Tuning a minibinder against a helix-turn-helix protein

The surface this binder covers is mostly helical, with adjoining loops, and mixes aromatic and aliphatic side chains with polar and charged ones. It belongs to a helix-turn-helix protein from Sphingobacteriaceae, and the sequence here may be a single domain of it.

The target's sequence is: MEKVKDEEQEQFQRDLLDFINIQFISPISIKGKRPTIRQYVEIMNIRRTTINKLTTSNGYDVPISTIRKVCKYAKISIAEFFTMFEAYLKEKESVIEK

The 83-residue minibinder starts as: QRFLRVRIPDGNYDAVDELASALRMPPAEMRAKVAELRKKFGRAPSGRSYEVNVHIPDDGVAMLALQDGDRPARAILAVRLPQ

Co-folded model of the target and the binder:
């Protein structure tokens, strides 16, 4: 079956990536400064190439295995992660539309 | 700037005014939004300062996240950026 270009899926991927960055990655600091990629690897136990994709891509389809590592770092369940993601989406939508 | 991180000493509006300038918002409006974010957080941060992380998608909206030091953000507020 030919796949139609899926704007909803692309938006979902962007939203999930943005959420991971603002909720989990951006709060991490070392002496008040943004960690290096190597430091993110050490703190989150996520491979360098994956950290690079998380922090610099705008369309990365984040694998479930990476989400699991984020949850382990944050000491939350996967269910809790997606509950927070849905709340993030509702907050963003409340401002974009009247 | 897609991402900003601002450390705000509790009771200090200079850092909030710097954030307003970075987002091209009036300082009074930014102070009101930060106060709203503090209210959503529901309790005092655990230290003498708190952090606001800002993520700007390309649709004129900033997502503001308040965090308590060493924990994931606990309150997120969307704000519409002025045109």

Every structure, gain, loss and neutral result below is a computational estimate, not a measurement. Each candidate changes binder residues in the best design so far and is compared with that design.

Could R2H, replacing a loop arginine that grazes the target's Asp18, boost affinity? No, predicted binding stays level. His2 finds no lasting contact, and the binder's Ala73 loses its backbone-to-backbone hydrogen bond with the target's Gln23. The arginine probably contributes little.

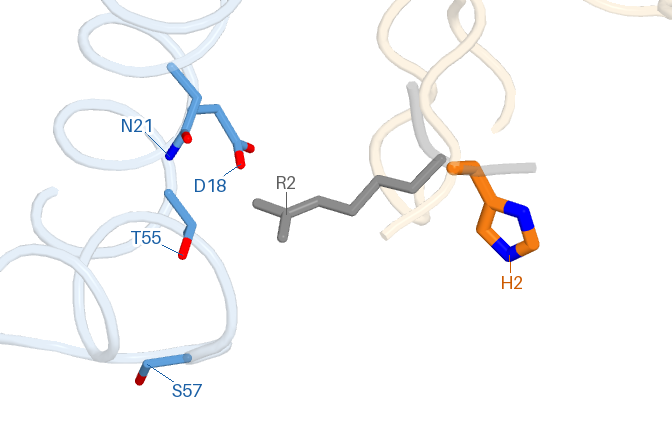
R2H is shown near target Asp18 and Asn21, with the old side chain gray, the new one orange and target residues blue. Dashes in these pictures mark polar contacts in a single prediction; the text goes by what most predictions agree on, which may be fewer bonds.

The binder's Ala65, on strand 3, rests against the target's Ile22. Is it true that A65F would impair recognition? No, modelled recognition stays steady. The ring also reaches target Gln23 and Tyr88, but hydrogen bonds to the target's backbone at Gln23 and Pro27 disappear, so gains and losses may cancel.

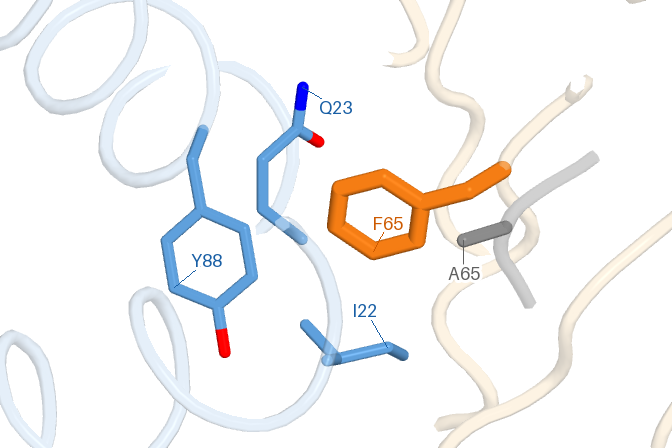
A65F is shown with target Ile22, Gln23 and Tyr88.

Would you expect P27K + P45L + I76T to loosen the binder's hold? Its prolines, in helix 2 and a loop, have no lasting target contact, while its Ile76 on strand 4 lies against target Gln23 and Tyr88. Yes, the predicted hold loosens, and the binder cannot be placed reliably. A smaller, polar threonine may cover the tyrosine poorly, but this candidate cannot separate the three changes.

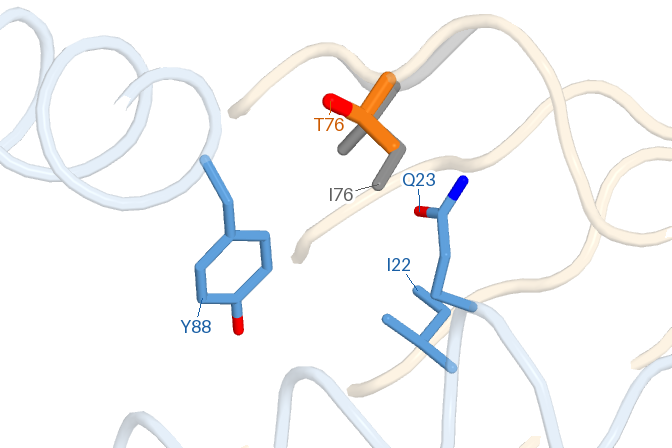
I76T is shown with target Ile22, Gln23 and Tyr88.

What happens with P72L, which replaces a loop proline touching the target's Phe24 and Ala74? Predicted binding goes up, and the change is kept. Leu72 meets target Pro27, and the binder's Asp59 gains a salt bridge to target Lys92, although binder Ala73 loses its backbone pairing with target Gln23. A longer, more flexible hydrophobic residue may let the loop settle better.

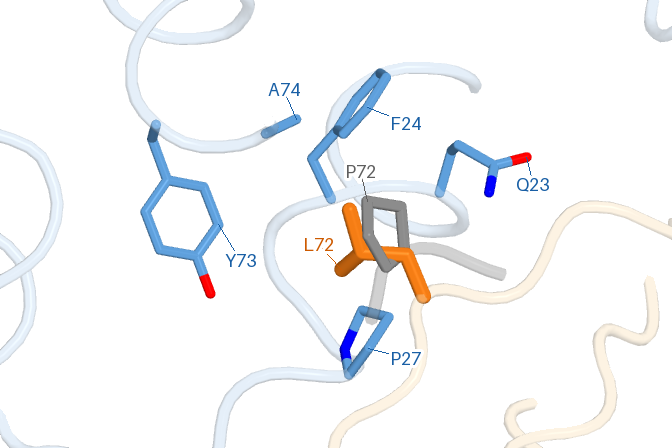
P72L is shown with target Phe24, Pro27 and Ala74.

What is the verdict on H55E, where a strand 2 histidine leans on the target's Asp18 and Ile22? The prediction is neutral. Glu55 keeps both contacts and hydrogen-bonds to target Tyr88, but its negative charge sits near that of Asp18, which may offset the gain.

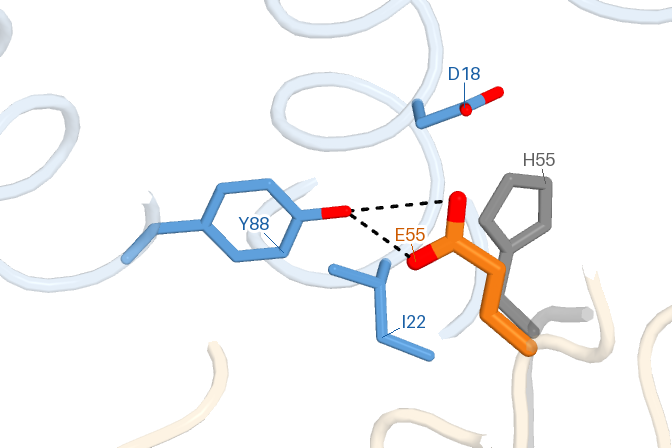
H55E is shown with target Asp18, Ile22 and Tyr88.

The binder's Ala78, on strand 4, nestles against target Glu91 and Val95, and its backbone hydrogen-bonds to that glutamate. Is A78R good or bad for binding? It is predicted to be very bad, with no dependable bound arrangement. Although arginine could in principle pair with glutamate, there is probably too little room here.

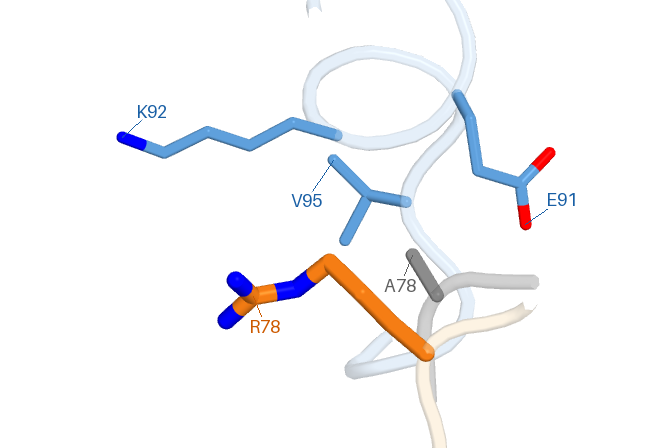
A78R is shown with target Glu91, Lys92 and Val95.

Could L77Y, at a strand 4 leucine that only brushes the target's Glu91, boost affinity? No, it reduces predicted binding. Tyrosine makes the same marginal contact, so the contacts do not explain the loss.

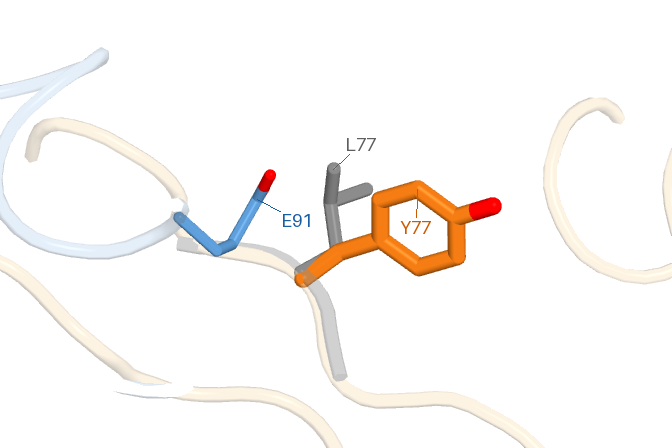
L77Y is shown with target Glu91.

The binder's loop residue Ala73 now scarcely reaches the target's Gln23. Would A73P impair recognition? No, predicted recognition improves, and proline joins Leu72 in the best design so far. Pro73 makes a backbone hydrogen bond to Gln23 and presses against both it and target Pro27. Its rigid ring may steady the loop there.

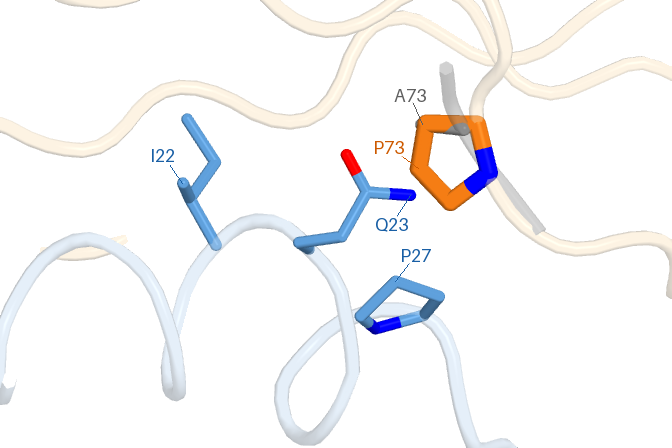
A73P is shown with target Ile22, Gln23 and Pro27.

Would you expect R80K to loosen the hold, given that this strand 4 arginine hydrogen-bonds to the backbone of target Val95? No, the computed hold is about the same. Lysine loses the bond and merely skims the valine, suggesting that the bond is dispensable.

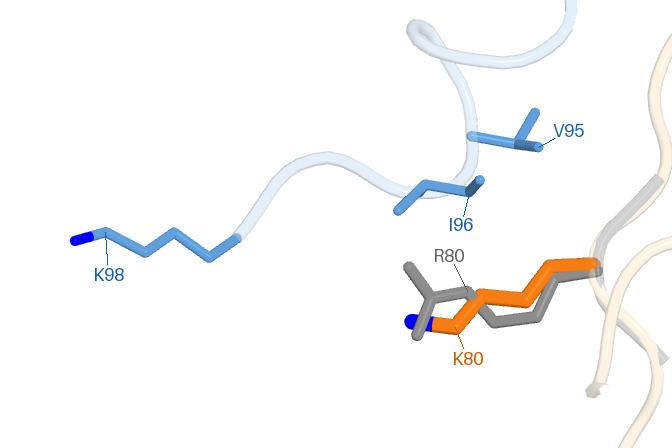
R80K is shown with target Val95, Ile96 and Lys98.

What happens with Y13E + P45L + P73A? The binder's Tyr13 in helix 1 and Pro45 in a loop have no stable target contact, while its Pro73 engages target Gln23 and Pro27. Predicted binding goes up, and all three changes carry forward. The restored Ala73 pairs backbone to backbone with Gln23, and the binder's Asn53 takes over from its Phe3 and Arg5 at target Ser26. Alanine's backbone NH, which proline lacks, may help, but proline was favored earlier, so no single change earns the credit.

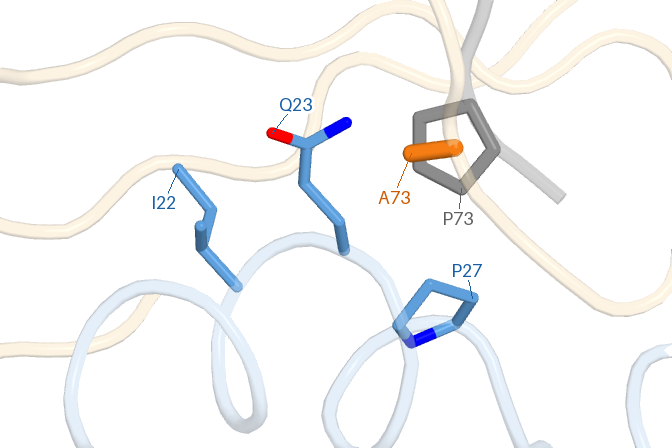
P73A is shown with target Ile22, Gln23 and Pro27.

What is the verdict on R74Y + L77H + V79N, all on strand 4? The arginine's backbone hydrogen-bonds to target Gln23, while the leucine and valine graze target Glu91 and Val95, respectively. The prediction is strongly detrimental, and no reliable complex emerges. Making two hydrophobic positions polar may unsettle the strand, though the individual effects are unknown.

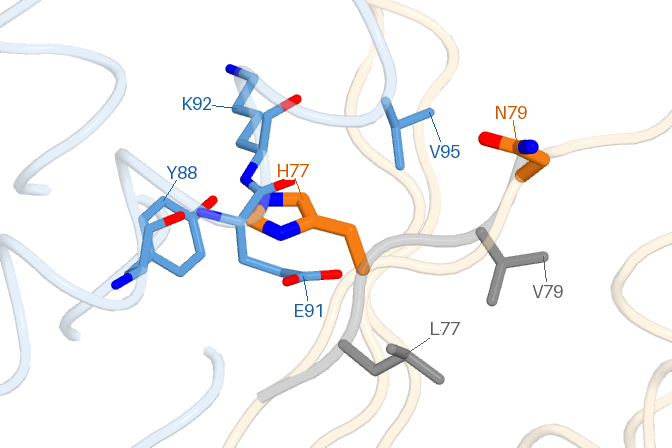
L77H + V79N is overlaid on the earlier design's pose, with target Tyr88, Glu91 and Val95.

Is P9K + N53L + A73P good or bad for binding? The binder's Pro9 on strand 1 has no regular partner, its Asn53 on strand 2 hydrogen-bonds to target Ser26 and touches target Pro27, and its Ala73 pairs with target Gln23. The set is predicted to be neither. Leu53 keeps the packing without the hydrogen bond, Pro73 trades backbone pairing for packing, and Lys9 stays unengaged. These exchanges may balance out.

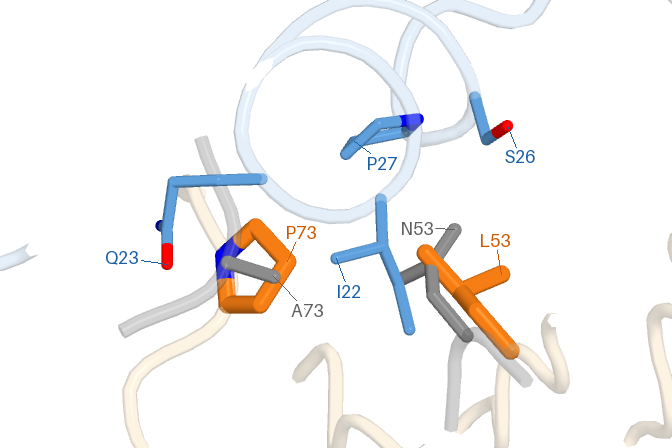
N53L + A73P is shown with target Gln23, Ser26 and Pro27.

Could I76R, replacing the binder's isoleucine against target Tyr88, boost affinity? No, predicted binding falls sharply. Arg76 hydrogen-bonds to target Gln23 but leaves the tyrosine, and the binder's Arg71 loses contacts with target Tyr73 and Ala74. Together with the earlier threonine candidate, this suggests that the position needs a hydrophobic side chain.

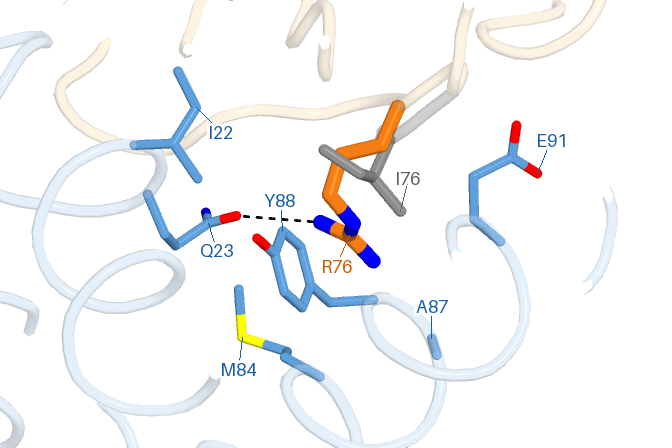
I76R is shown with target Gln23, Met84 and Tyr88.

Is it true that F3R + G42A + L72S would impair recognition? The binder's Phe3 on strand 1 touches target Asn21, its loop Gly42 has no lasting contact, and its Leu72 now sits among the target's Phe24, Ala74, Ile76 and Met84. Yes, modelled recognition is impaired. Arg3 adds a hydrogen bond to Asn21 and Ala42 stays unengaged, but Ser72 retains only Phe24. Uncovering that hydrophobic patch is a plausible cause, although L72S is not tested alone.

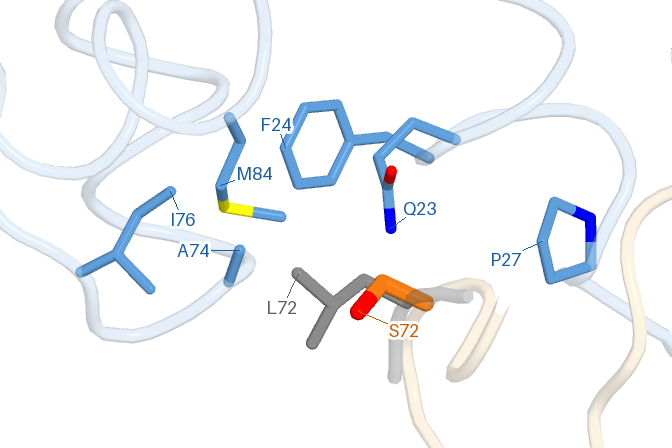
L72S is shown with target Phe24, Ala74, Ile76 and Met84.

Would you expect P27K alone, at the binder's helix 2 proline with no stable target contact, to loosen the hold? No, the predicted hold is essentially unchanged. Lysine also stays clear, though binder Arg74 loses its bond to target Gln23. Since P45L also appears tolerated, I76T becomes the likeliest cause of their earlier joint loss.

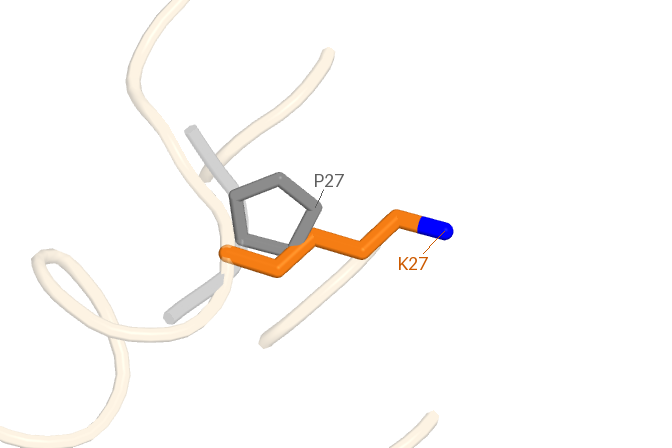
P27K is shown with no target residue near enough to draw.

What happens with A73S, at the alanine whose backbone pairs with the target's Gln23? Predicted binding drops steeply. Ser73 keeps one backbone hydrogen bond but loses the backbone-to-backbone one. Proline lacks that pairing too and is tolerated, so this loss is an incomplete explanation. Perhaps a polar hydroxyl fits badly where nonpolar side chains sit comfortably.

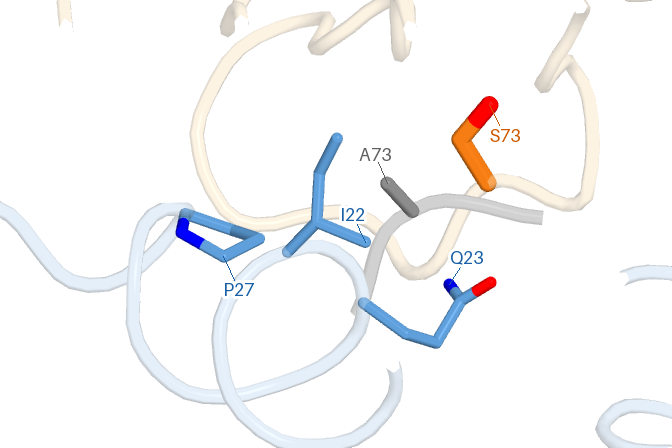
A73S is shown with target Ile22, Gln23 and Pro27.

What is the verdict on K40R + R71G + R74K? The binder's Lys40 in helix 2 forms a salt bridge with target Glu91. Its loop Arg71 lies along target Tyr73, Ala74 and the like-charged Lys75, bonding to the tyrosine's backbone, and its Arg74 backbone bonds to target Gln23. The prediction is detrimental. Arg40 keeps the bridge, Gly71 makes only a backbone bond to Tyr73, and Lys74 disengages. Lost packing and a floppier loop may be responsible.

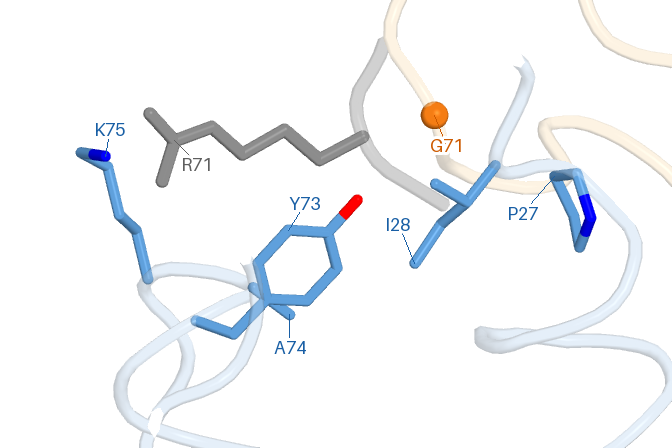
R71G is shown with target Tyr73, Ala74 and Lys75.

Is K40R alone, at the lysine paired with target Glu91, good or bad? Neither, according to the prediction. The salt bridge persists, so either positive side chain seems to serve. This points to R71G, R74K or both as the source of the preceding loss.

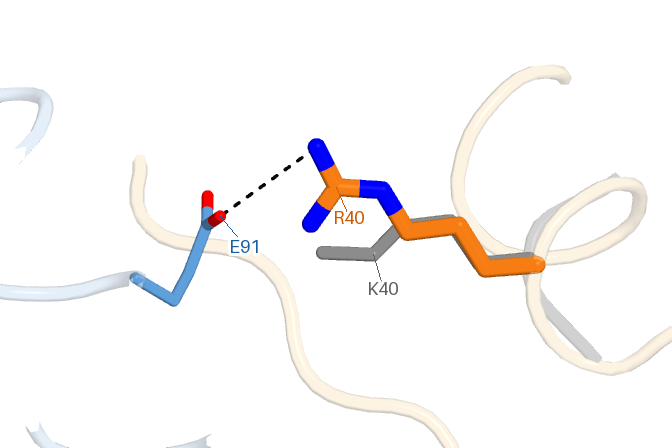
K40R is shown with target Glu91.

Could N53L alone boost affinity, replacing the asparagine that bonds to target Ser26 and touches target Pro27? No, computed binding stays level. Leucine contacts both without the hydrogen bond, while the binder's Arg5 regains a bond to the backbone of Ser26, possibly compensating.

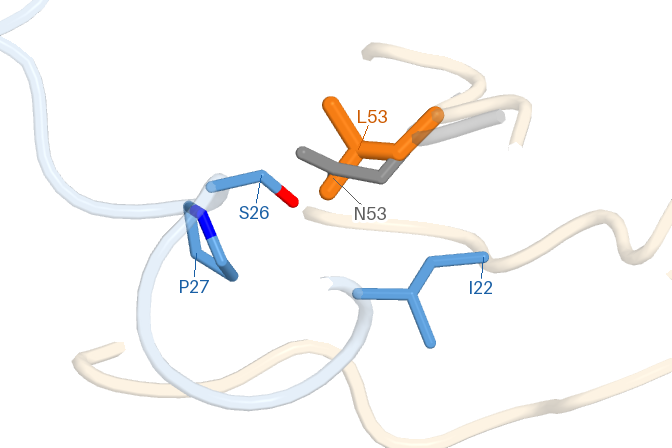
N53L is shown with target Ile22, Ser26 and Pro27.

The best design overall carries Y13E + P45L + P72L, with alanine restored at position 73. It is predicted to bind far better than the starting design, and its interface is modelled with confidence.

Its sequence is: QRFLRVRIPDGNEDAVDELASALRMPPAEMRAKVAELRKKFGRALSGRSYEVNVHIPDDGVAMLALQDGDRLARAILAVRLPQ

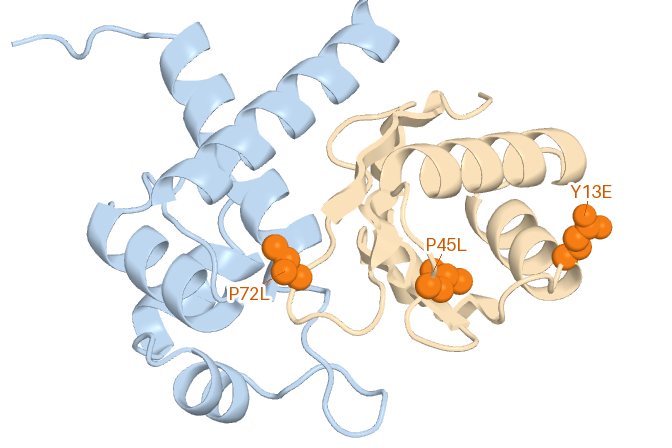
The whole final complex shows the target in pale blue, the binder in pale orange and side chains differing from the start as orange spheres.

The predictions favor a binder that covers the target's nonpolar patches with well-fitted hydrophobic side chains. Leucine at binder position 72 covers the target's Phe24, Ala74, Ile76 and Met84. Isoleucine at binder position 76 meets target Tyr88, and a small alanine at 78 fits beside target Glu91 and Val95. Next to target Gln23, binder position 73 favors alanine or proline, depending on the rest of the design.

Around this core, the predictions support keeping the binder's Arg71 and Arg74, and accept lysine or arginine at 40 opposite target Glu91. Binder positions 53, 55, 65 and 80 tolerate the alternatives tried, without gain. The changes to avoid are arginine at 76 or 78, serine at 73 and tyrosine at 77. Less certainly, because they appear only in combinations, polar replacements for the binder's Leu72 or the hydrophobic residues of strand 4 are also disfavored.